# Designing a minibinder against a DUF721 domain-containing protein

The surface this binder covers has a target helix rich in leucine, alanine and valine, bordered by charged side chains. Beside it lie a second helix, which presents a phenylalanine and a histidine, and a patch of strands. The target is a DUF721 domain-containing protein from Acidimicrobiia, and the binder is an 89-residue protein with four helices.

Target sequence: MTVSAGDEPIELADALERVLGSLGAPPADLLSTVFHRWEEVVGADVARHCRPAAVEGDRLVIVASDSMWASEVRWLAEQVLERVNELSSTDRLTSIAVRVRPVAD

Starting binder: SSILRILINALKRIIRERLSPEEAEEAVSLLDKGIERQERKGEIEKADKEAKKAEKAAEEMEYYFPMNPEERVLFSLQILLAALRRANQ

A model of the two together, with the target as the first chain:
Amino acid sequence: MTVSAGDEPIELADALERVLGSLGAPPADLLSTVFHRWEEVVGADVARHCRPAAVEGDRLVIVASDSMWASEVRWLAEQVLERVNELSSTDRLTSIAVRVRPVAD
Amino acid sequence: SSILRILINALKRIIRERLSPEEAEEAVSLLDKGIERQERKGEIEKADKEAKKAEKAAEEMEYYFPMNPEERVLFSLQILLAALRRANQ
């Protein structure tokens, strides 16, 4: 009879999450919210003109198609941060950085 | 299955550079166990497909936001993690 305590198989996703967490990477729920639920965060109109680029520690980097949309998302920054943190059940993000670039097609 | 292996090996290198030897050994062991589990489930090819998508997403994002090689690896792995979590739902 073999006692199996603490040796249960670990899923690849669980291993990655623990390792990435040790390196300071954002939680998977935060990444999923930002990169896969962006329209829920910012709404359809903003989502057509702005995209998330990265999560750097506690900062969300957003790329906007032009300076008008960059100004708009900067104006909405508090709401964006609150929405991401709410949807991902975190309080990790505290700021945004917005860059202006043409959207590649 | 080469993209998944490339990313995992790169992650192991980052681990050894940034964590203590004890922490790095534990982290590498966890990754090896996770890969072994994926292989036993017959799902390594599916995981590799998600890794390829993550690399493509990272390449597209680098056009907008330059990343050094380490940042690129970590970004790709963050995307892969999110994808694997969705697949396990």
């Amino acid at each position: 009879m073999t006692v199996s305590a603490g040796d249960e198989p670990i899923e690849l996703a669980d291993a990655l999450e623990r390792v990435l967490g040790s390196l300071g990477a954002p939680p998977a729920d935060l990444l999923s919210t930002v990169f896969h639920r962006w329209e829920e965060v910012v709404g359809a109109d903003v989502a057509r003109h702005c995209r998330p680029a990265a999560v750097e520690g506690d900062r969300l980097v957003i790329v906007a198609s032009d300076s008008m949309w960059a100004s708009e998302v900067r104006w909405l920054a508090e709401q964006v941060l609150e929405r991401v943190n709410e949807l991902s059940s975190t309080d990790r993000l505290t700021s945004i950085a917005v860059r202006v670039r043409p959207v590649a097609d | 299955s080469s993209i998944l292996r490339i990313l995992i090996n790169a992650l192991k290198r980052i681990i050894r550079e940034r964590l203590s030897p004890e922490e790095a050994e534990e982290a590498v062991s966890l990754l090896d166990k996770g890969i072994e589990r994926q292989e036993r489930k017959g799902e390594i090819e599916k995981a590799d497909k998600e890794a390829k998508k993550a690399e493509k997403a990272a390449e597209e994002m680098e056009y907008y936001f330059p990343m050094n090689p380490e940042e690129r690896v970590l970004f790709s792995l963050q995307i892969l993690l999110a994808a694997l979590r969705r697949a396990n739902q």

Every structure and outcome here is a prediction, and none rests on a measurement. Each variant changes the binder and is compared with the current lead, the best design up to that point.

## M61Q/Q78G

M61Q/Q78G is expected to help, and it becomes the current lead. In binder helix 3, M61 rests against target A53. Glutamine instead meets target F35 and hydrogen-bonds to the backbone of target P52 and A53. In helix 4, glycine gives up most of Q78's packing against target P26 and L31. An amide that satisfies exposed backbone is a plausible source of the gain, though neither change is tested alone.

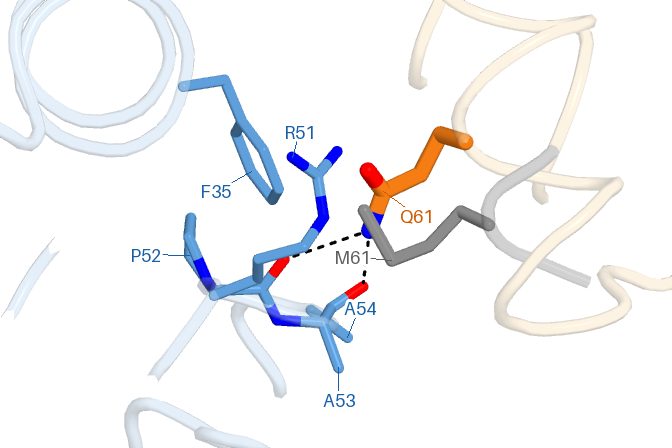
M61Q beside target F35, P52 and A53, with the old side chain gray, the new one orange and target residues blue. Only one of the repeated predictions is pictured each time, with dashes for its possible hydrogen bonds; the text goes by what most predictions agree on, which may be fewer bonds.

## A57E/F65N

With A57E/F65N, predicted binding is stronger, and both changes are carried forward. Binder A57 has no stable partner, whereas the longer glutamate reaches target H36 and hydrogen-bonds to it. In the loop after helix 3, F65 lies against target A53, V63 and R101, while asparagine sits on target A53 and A54. Binder Y63 also gains a backbone hydrogen bond to target R101. The new polar contacts may outweigh the lost aromatic packing.

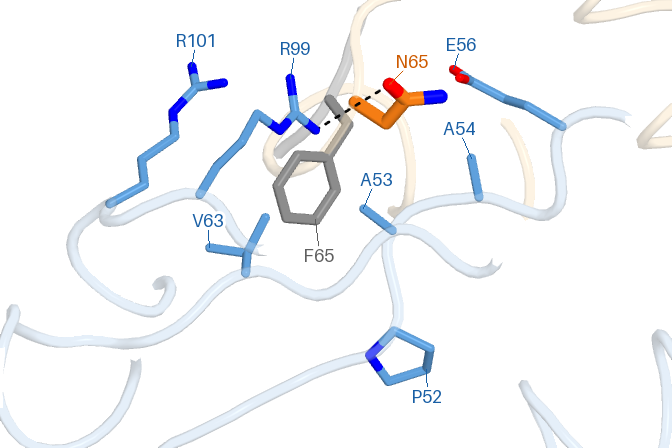
F65N among target A53, A54, V63 and R101.

## I35E/Q61E

I35E/Q61E brings a large predicted loss and is not kept. In helix 2, I35 covers target L12, which glutamate only grazes. E61 forms a salt bridge with target R51 but loses glutamine's backbone hydrogen bonds and its contact with target F35. A charged carboxylate cannot donate hydrogen bonds as an amide does, so the salt bridge may be a poor trade.

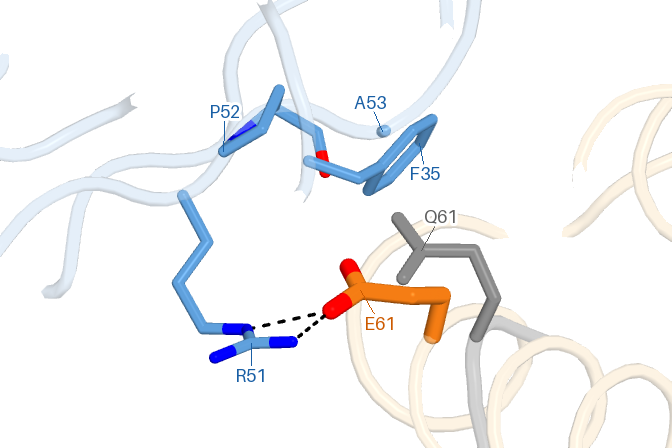
Q61E with target F35, R51, P52 and A53.

## L30P/L81Y

L30P/L81Y makes the modelled interaction much weaker, so the current lead stands. Binder L30 lies along target R18, and proline keeps little of that contact. Tyrosine at 81 meets the same target residues as leucine: A13, L16, E17 and A28. Proline may distort helix 2, which would fit binder A27 losing target V19, although the bulkier tyrosine could also contribute.

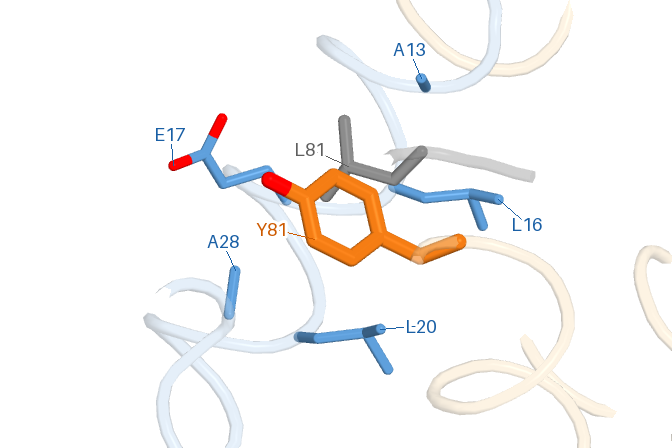
L81Y among target A13, L16, E17 and A28.

## F75N/L84V

By the model, F75N/L84V is far less likely to bind, and it is set aside. Both changes take hydrophobic surface from helix 4. The F75 ring rests on target F35, while asparagine finds no lasting partner. L84 covers target L12 and A13, but valine only brushes the latter. The shorter side chains probably leave this nonpolar surface poorly covered.

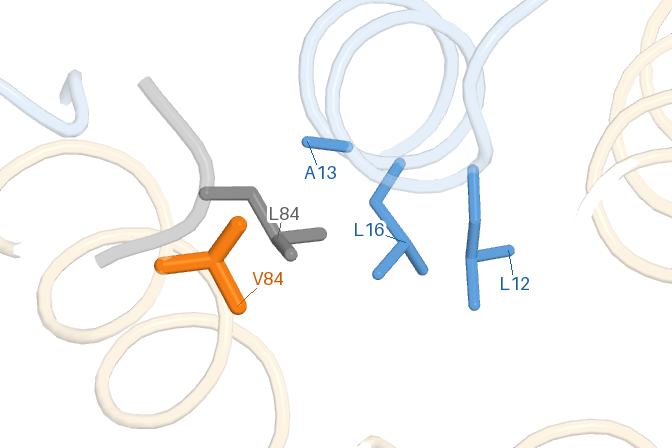
L84V near target L12, A13 and L16.

## Q61E/F75A

Q61E/F75A is expected to hurt greatly and is dropped. E61 stays against target F35 but lacks the hydrogen bonds to the backbone of target P52 and A53. Alanine at 75 no longer reaches target F35. Polar and aromatic contacts thus disappear from the same patch, and their costs cannot be separated.

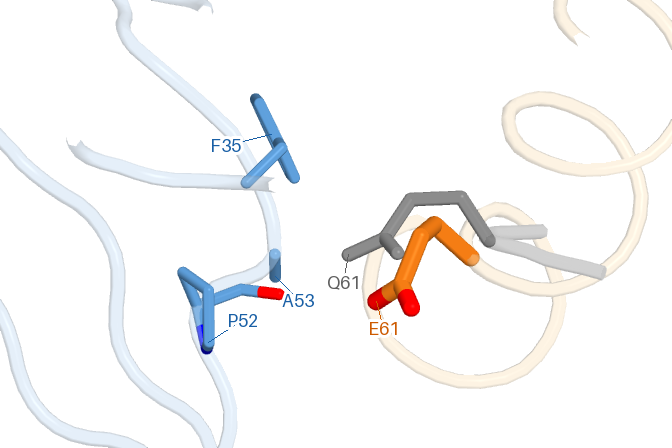
Q61E beside target F35, P52 and A53.

## L11W/Y64F

Predicted binding is much weaker with L11W/Y64F, and the current lead is retained. In helix 1, L11 contacts target V19, whereas tryptophan shifts to target L16. In helix 3, Y64 hydrogen-bonds to the backbone of target A104 and makes a backbone hydrogen bond with target R99. Phenylalanine keeps neither, though it still meets target R51 and V63. The missing hydroxyl, the bulky indole or both could be responsible.

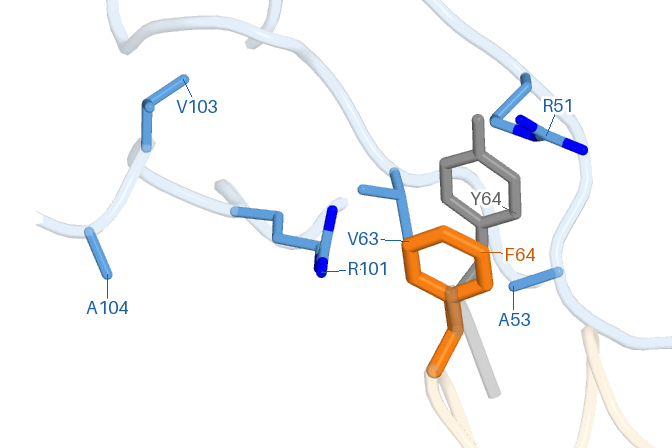
Y64F among target R51, V63, R101, V103 and A104.

## L31Y/R85K

L31Y/R85K gives a large predicted loss and goes no further. Binder L31 sits on target A15 and V19, but tyrosine moves to target L12. R85 forms salt bridges with target D14 and E17, while lysine keeps only the one to E17. Arginine's broad guanidinium group seems better suited to spanning these acids, and the ring may fit poorly in leucine's place.

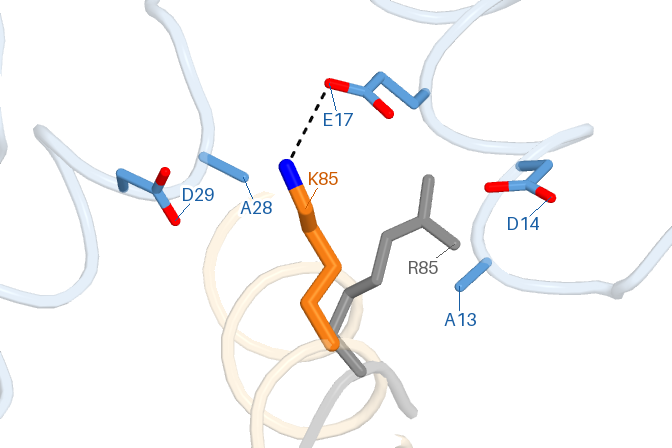
R85K with target A13, D14 and E17.

## A27N/A82Y

With A27N/A82Y the modelled interaction gets far weaker, so both alanines stay. Asparagine at 27 still contacts target V19, and position 82 trades target A28 for target S32 and H36. The contacts do not clearly explain the result, though placing an amide against valine may carry a cost in shedding water.

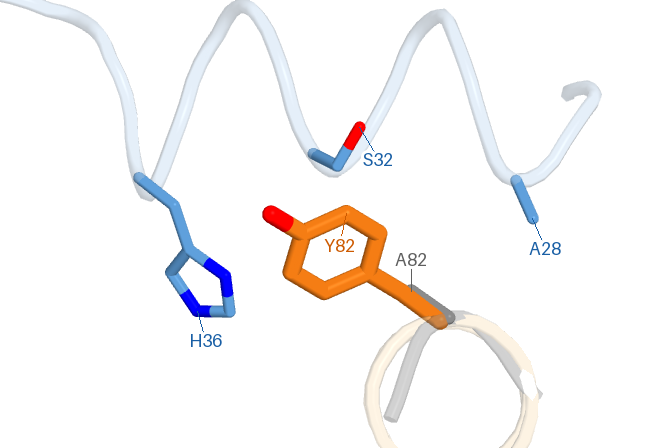
A82Y near target A28, S32 and H36.

## L19A/F75Q

L19A/F75Q is much less likely to bind, by the model, and is discarded. Binder L19, in the loop after helix 1, covers target L23, and alanine loses that contact. Glutamine at 75 only skims target F35. Every replacement of F75 so far weakens that contact and accompanies a large loss, which suggests the ring matters, although each comes with another change.

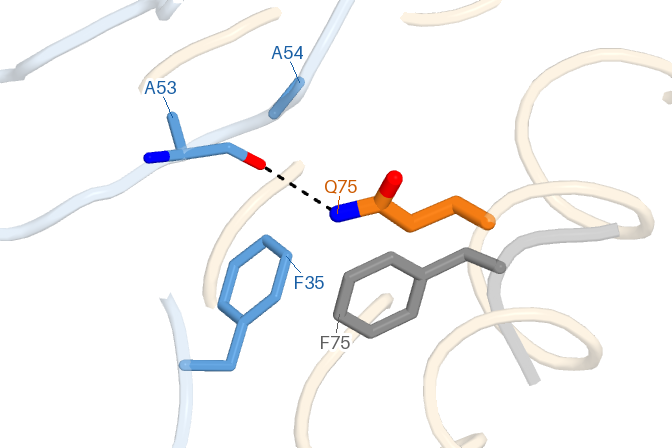
F75Q beside target F35, A53 and A54.

## K33I/L80V

K33I/L80V leaves predicted binding about the same, and the current lead stays. Binder K33 hardly reaches target I10, while isoleucine settles against target P9 and I10. Meanwhile, shortening L80 to valine loosens its contact with target L16. A gain and a loss in packing may cancel, or both may be minor.

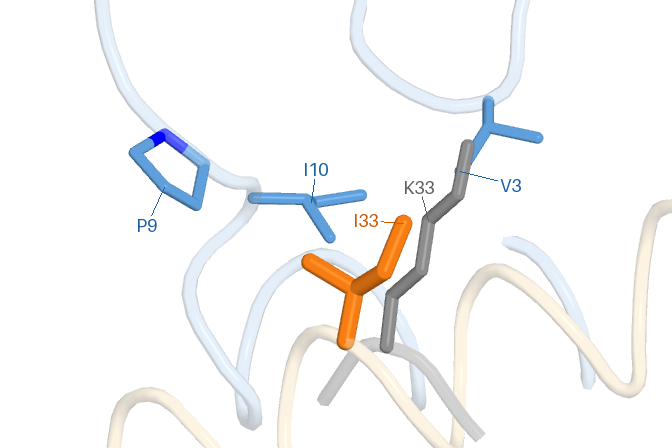
K33I with target V3, P9 and I10.

## L30I/R72N

A large predicted loss follows L30I/R72N, which is not carried forward. Isoleucine at 30 contacts target A15 in place of target R18, and position 72 has no persistent target contact before or after. Farther away, binder Q61 and Y63 lose hydrogen bonds to target P52 and R101, respectively. The binder may sit differently, but the local contacts do not account for so large an effect.

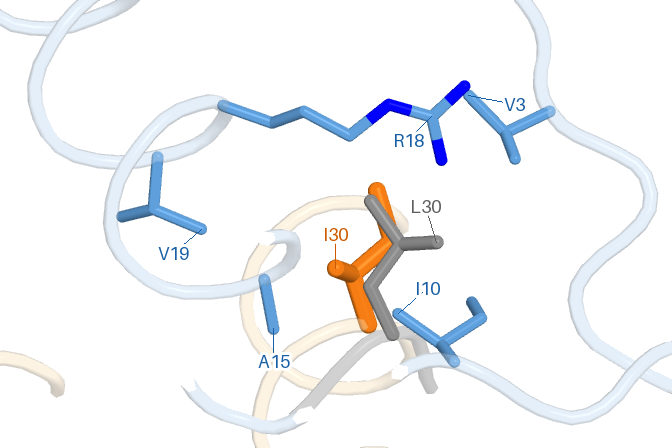
L30I near target A15, R18 and V19.

## L30E/L31P

L30E/L31P is expected to hurt badly, and both leucines remain. E30 replaces packing against target R18 with a salt bridge to it and also meets target V19. Proline at 31 keeps target V19 but loses target A15. Proline lacks the backbone NH that a helix uses for hydrogen bonding, so disruption of helix 2 may outweigh any benefit from the charge pair.

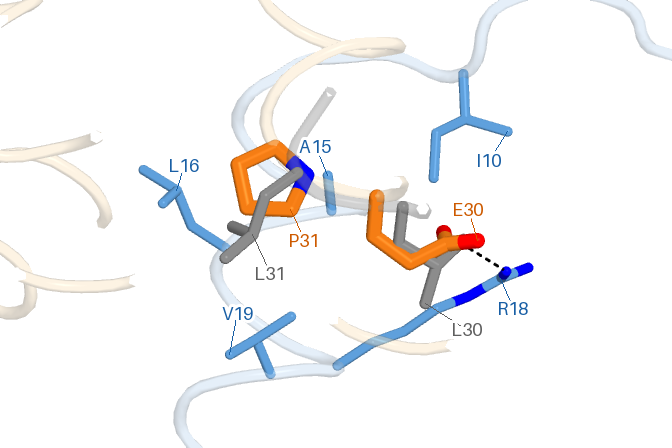
L30E/L31P beside target A15, R18 and V19.

## A83R/R86E

A83R/R86E yields a predicted gain and becomes the current lead. Near the end of helix 4, R86 only grazes target S32 and H36, whereas glutamate hydrogen-bonds to both. Position 83 goes from no stable contact to a light touch on target H36. Binder I79 and A82 also settle onto target F35 and S32, respectively. A carboxylate suits serine and histidine donors, which may explain the gain, but the two changes are only tested together.

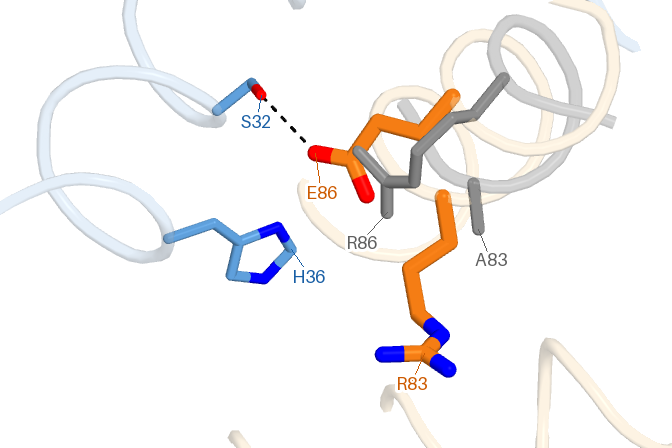
A83R/R86E with target S32 and H36.

## G78Y/I79S

G78Y/I79S makes predicted binding far weaker and is set aside. Tyrosine at 78 presses against target L20, A25 and L31, a region glycine scarcely reaches. Serine at 79 gives up isoleucine's packing on target F35, and binder L81 loses target L16. The added bulk may displace helix 4 just as a hydrophobic contact is removed.

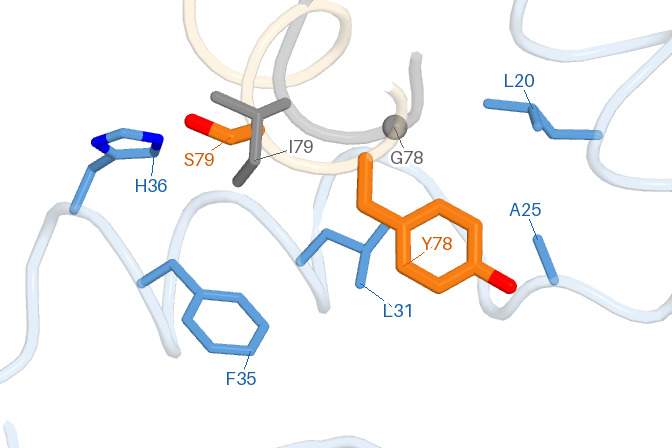
G78Y/I79S among target L20, A25, L31, F35 and H36.

## Q61E/R85L

For Q61E/R85L the model gives a large loss, leaving the current lead in place. E61 keeps target F35 and pairs with target R51, but again lacks the backbone hydrogen bonds. Leucine at 85 retains target A13 but cannot form arginine's salt bridges to target D14 and E17. Preserving the packing seems insufficient when these polar contacts go.

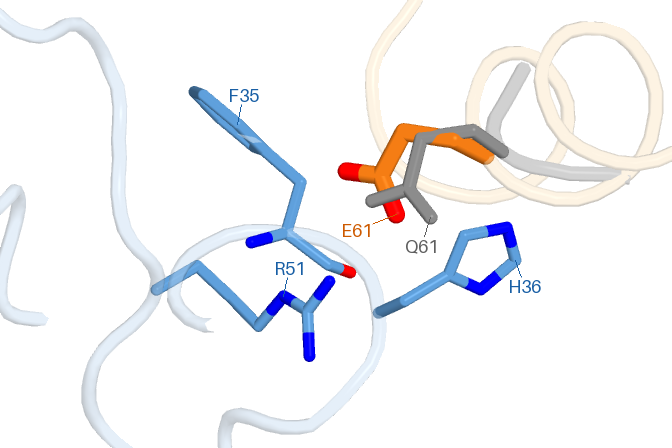
Q61E near target F35, H36 and R51, with the old binder laid onto the new pose.

## I35F/R37E

With I35F/R37E the modelled interaction is essentially unchanged, and neither change is adopted. Phenylalanine at 35 touches target L12 more lightly than isoleucine does. Binder R37 lies along target P9, I10 and E11 and forms a salt bridge with the last. Glutamate keeps target I10 but puts like charges close together. This loop contact may be exposed enough for water to soften the charge reversal.

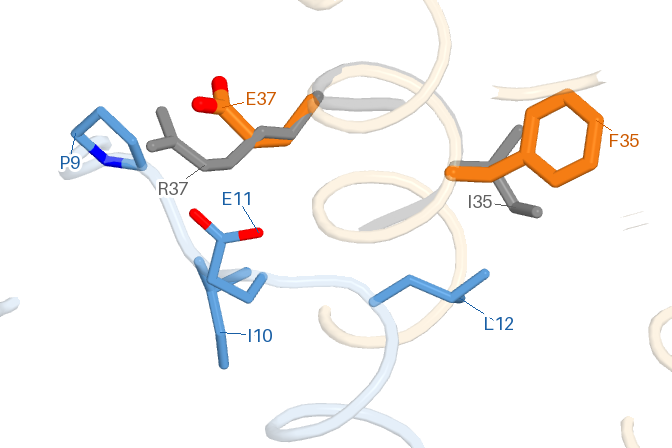
I35F/R37E beside target P9, I10, E11 and L12.

## L31V/R37W

L31V/R37W is about as likely to bind as the current lead, by the model, and does not replace it. Valine at 31 keeps target V19 and loses target A15. Tryptophan covers the same target loop as R37, with a hydrogen bond to target E11 in place of the salt bridge. Position 37 again appears permissive, and 31 seems to accept a smaller aliphatic side chain.

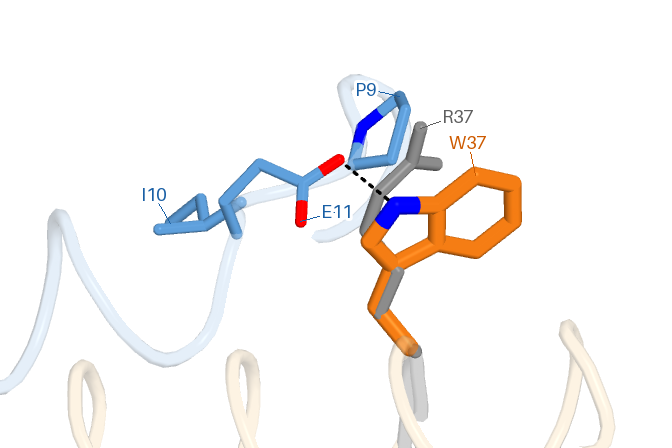
R37W with target P9, I10 and E11.

## L31F/L74F

L31F/L74F produces a large predicted loss and is not kept. F31 adds target L16 to leucine's contacts, and F74 lies against target L20, L23 and A25, where L74 makes only glancing contact. However, binder L11 loses target V19. The rings may crowd their neighbours, so touching more of the target need not mean a better fit.

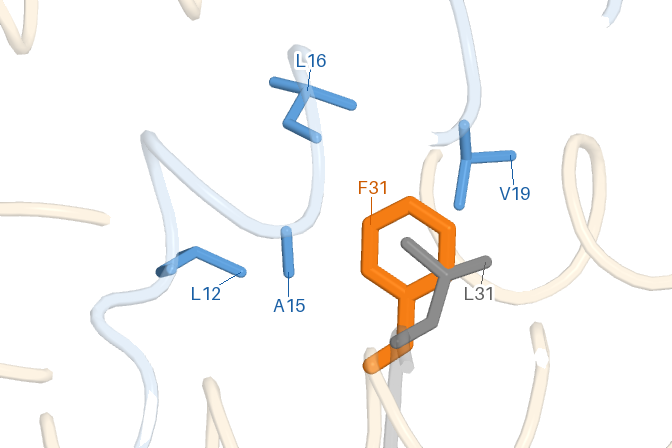
L31F among target L12, A15, L16 and V19.

## The resulting design

The best design overall carries A57E/M61Q/F65N/Q78G/A83R/R86E. Its predicted binding is much stronger than that of the starting binder, and its interface is modelled with confidence.

Final binder: SSILRILINALKRIIRERLSPEEAEEAVSLLDKGIERQERKGEIEKADKEAKKAEKEAEEQEYYNPMNPEERVLFSLGILLARLREANQ

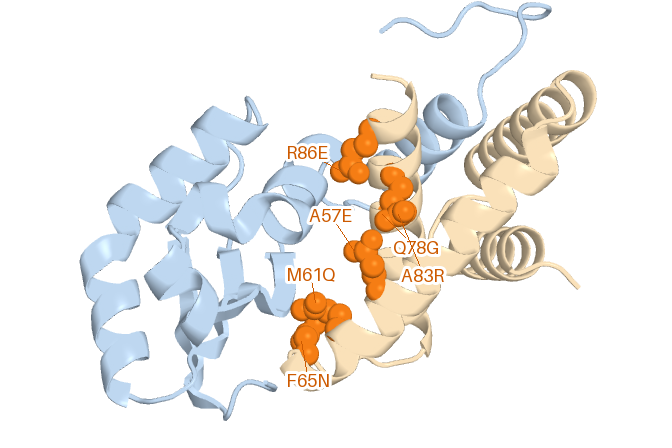
The whole final complex, with the target pale blue, the binder pale orange and side chains that differ from the start as orange spheres.

## What this target wants from a binder

Because the changes come in pairs, preferences at single positions are inferences. The predictions favor an aliphatic face over target L12, L16, V19, L20 and L23, supplied by binder residues including L11, L19, L31, L77, L81 and L84. They also favor leucine at 30 against target R18, and an aromatic F75 and hydrophobic I79 against target F35.

Around this core, the predictions favor well-matched polar groups. Binder Q61 offers an amide to the backbone of target P52 and A53, and R85 spans target D14 and E17. Binder E57 and E86 hydrogen-bond to target H36, with E86 also reaching target S32. Tyrosine at 64 and asparagine at 65 accompany the best results along the target's strands, while binder position 37 tolerates very different side chains.

The predictions argue against proline within helix 2, aromatic bulk at binder positions 11, 31 and 78, and small or polar replacements at 75 and 79. They also disfavor glutamate at 61, even when it gains a salt bridge.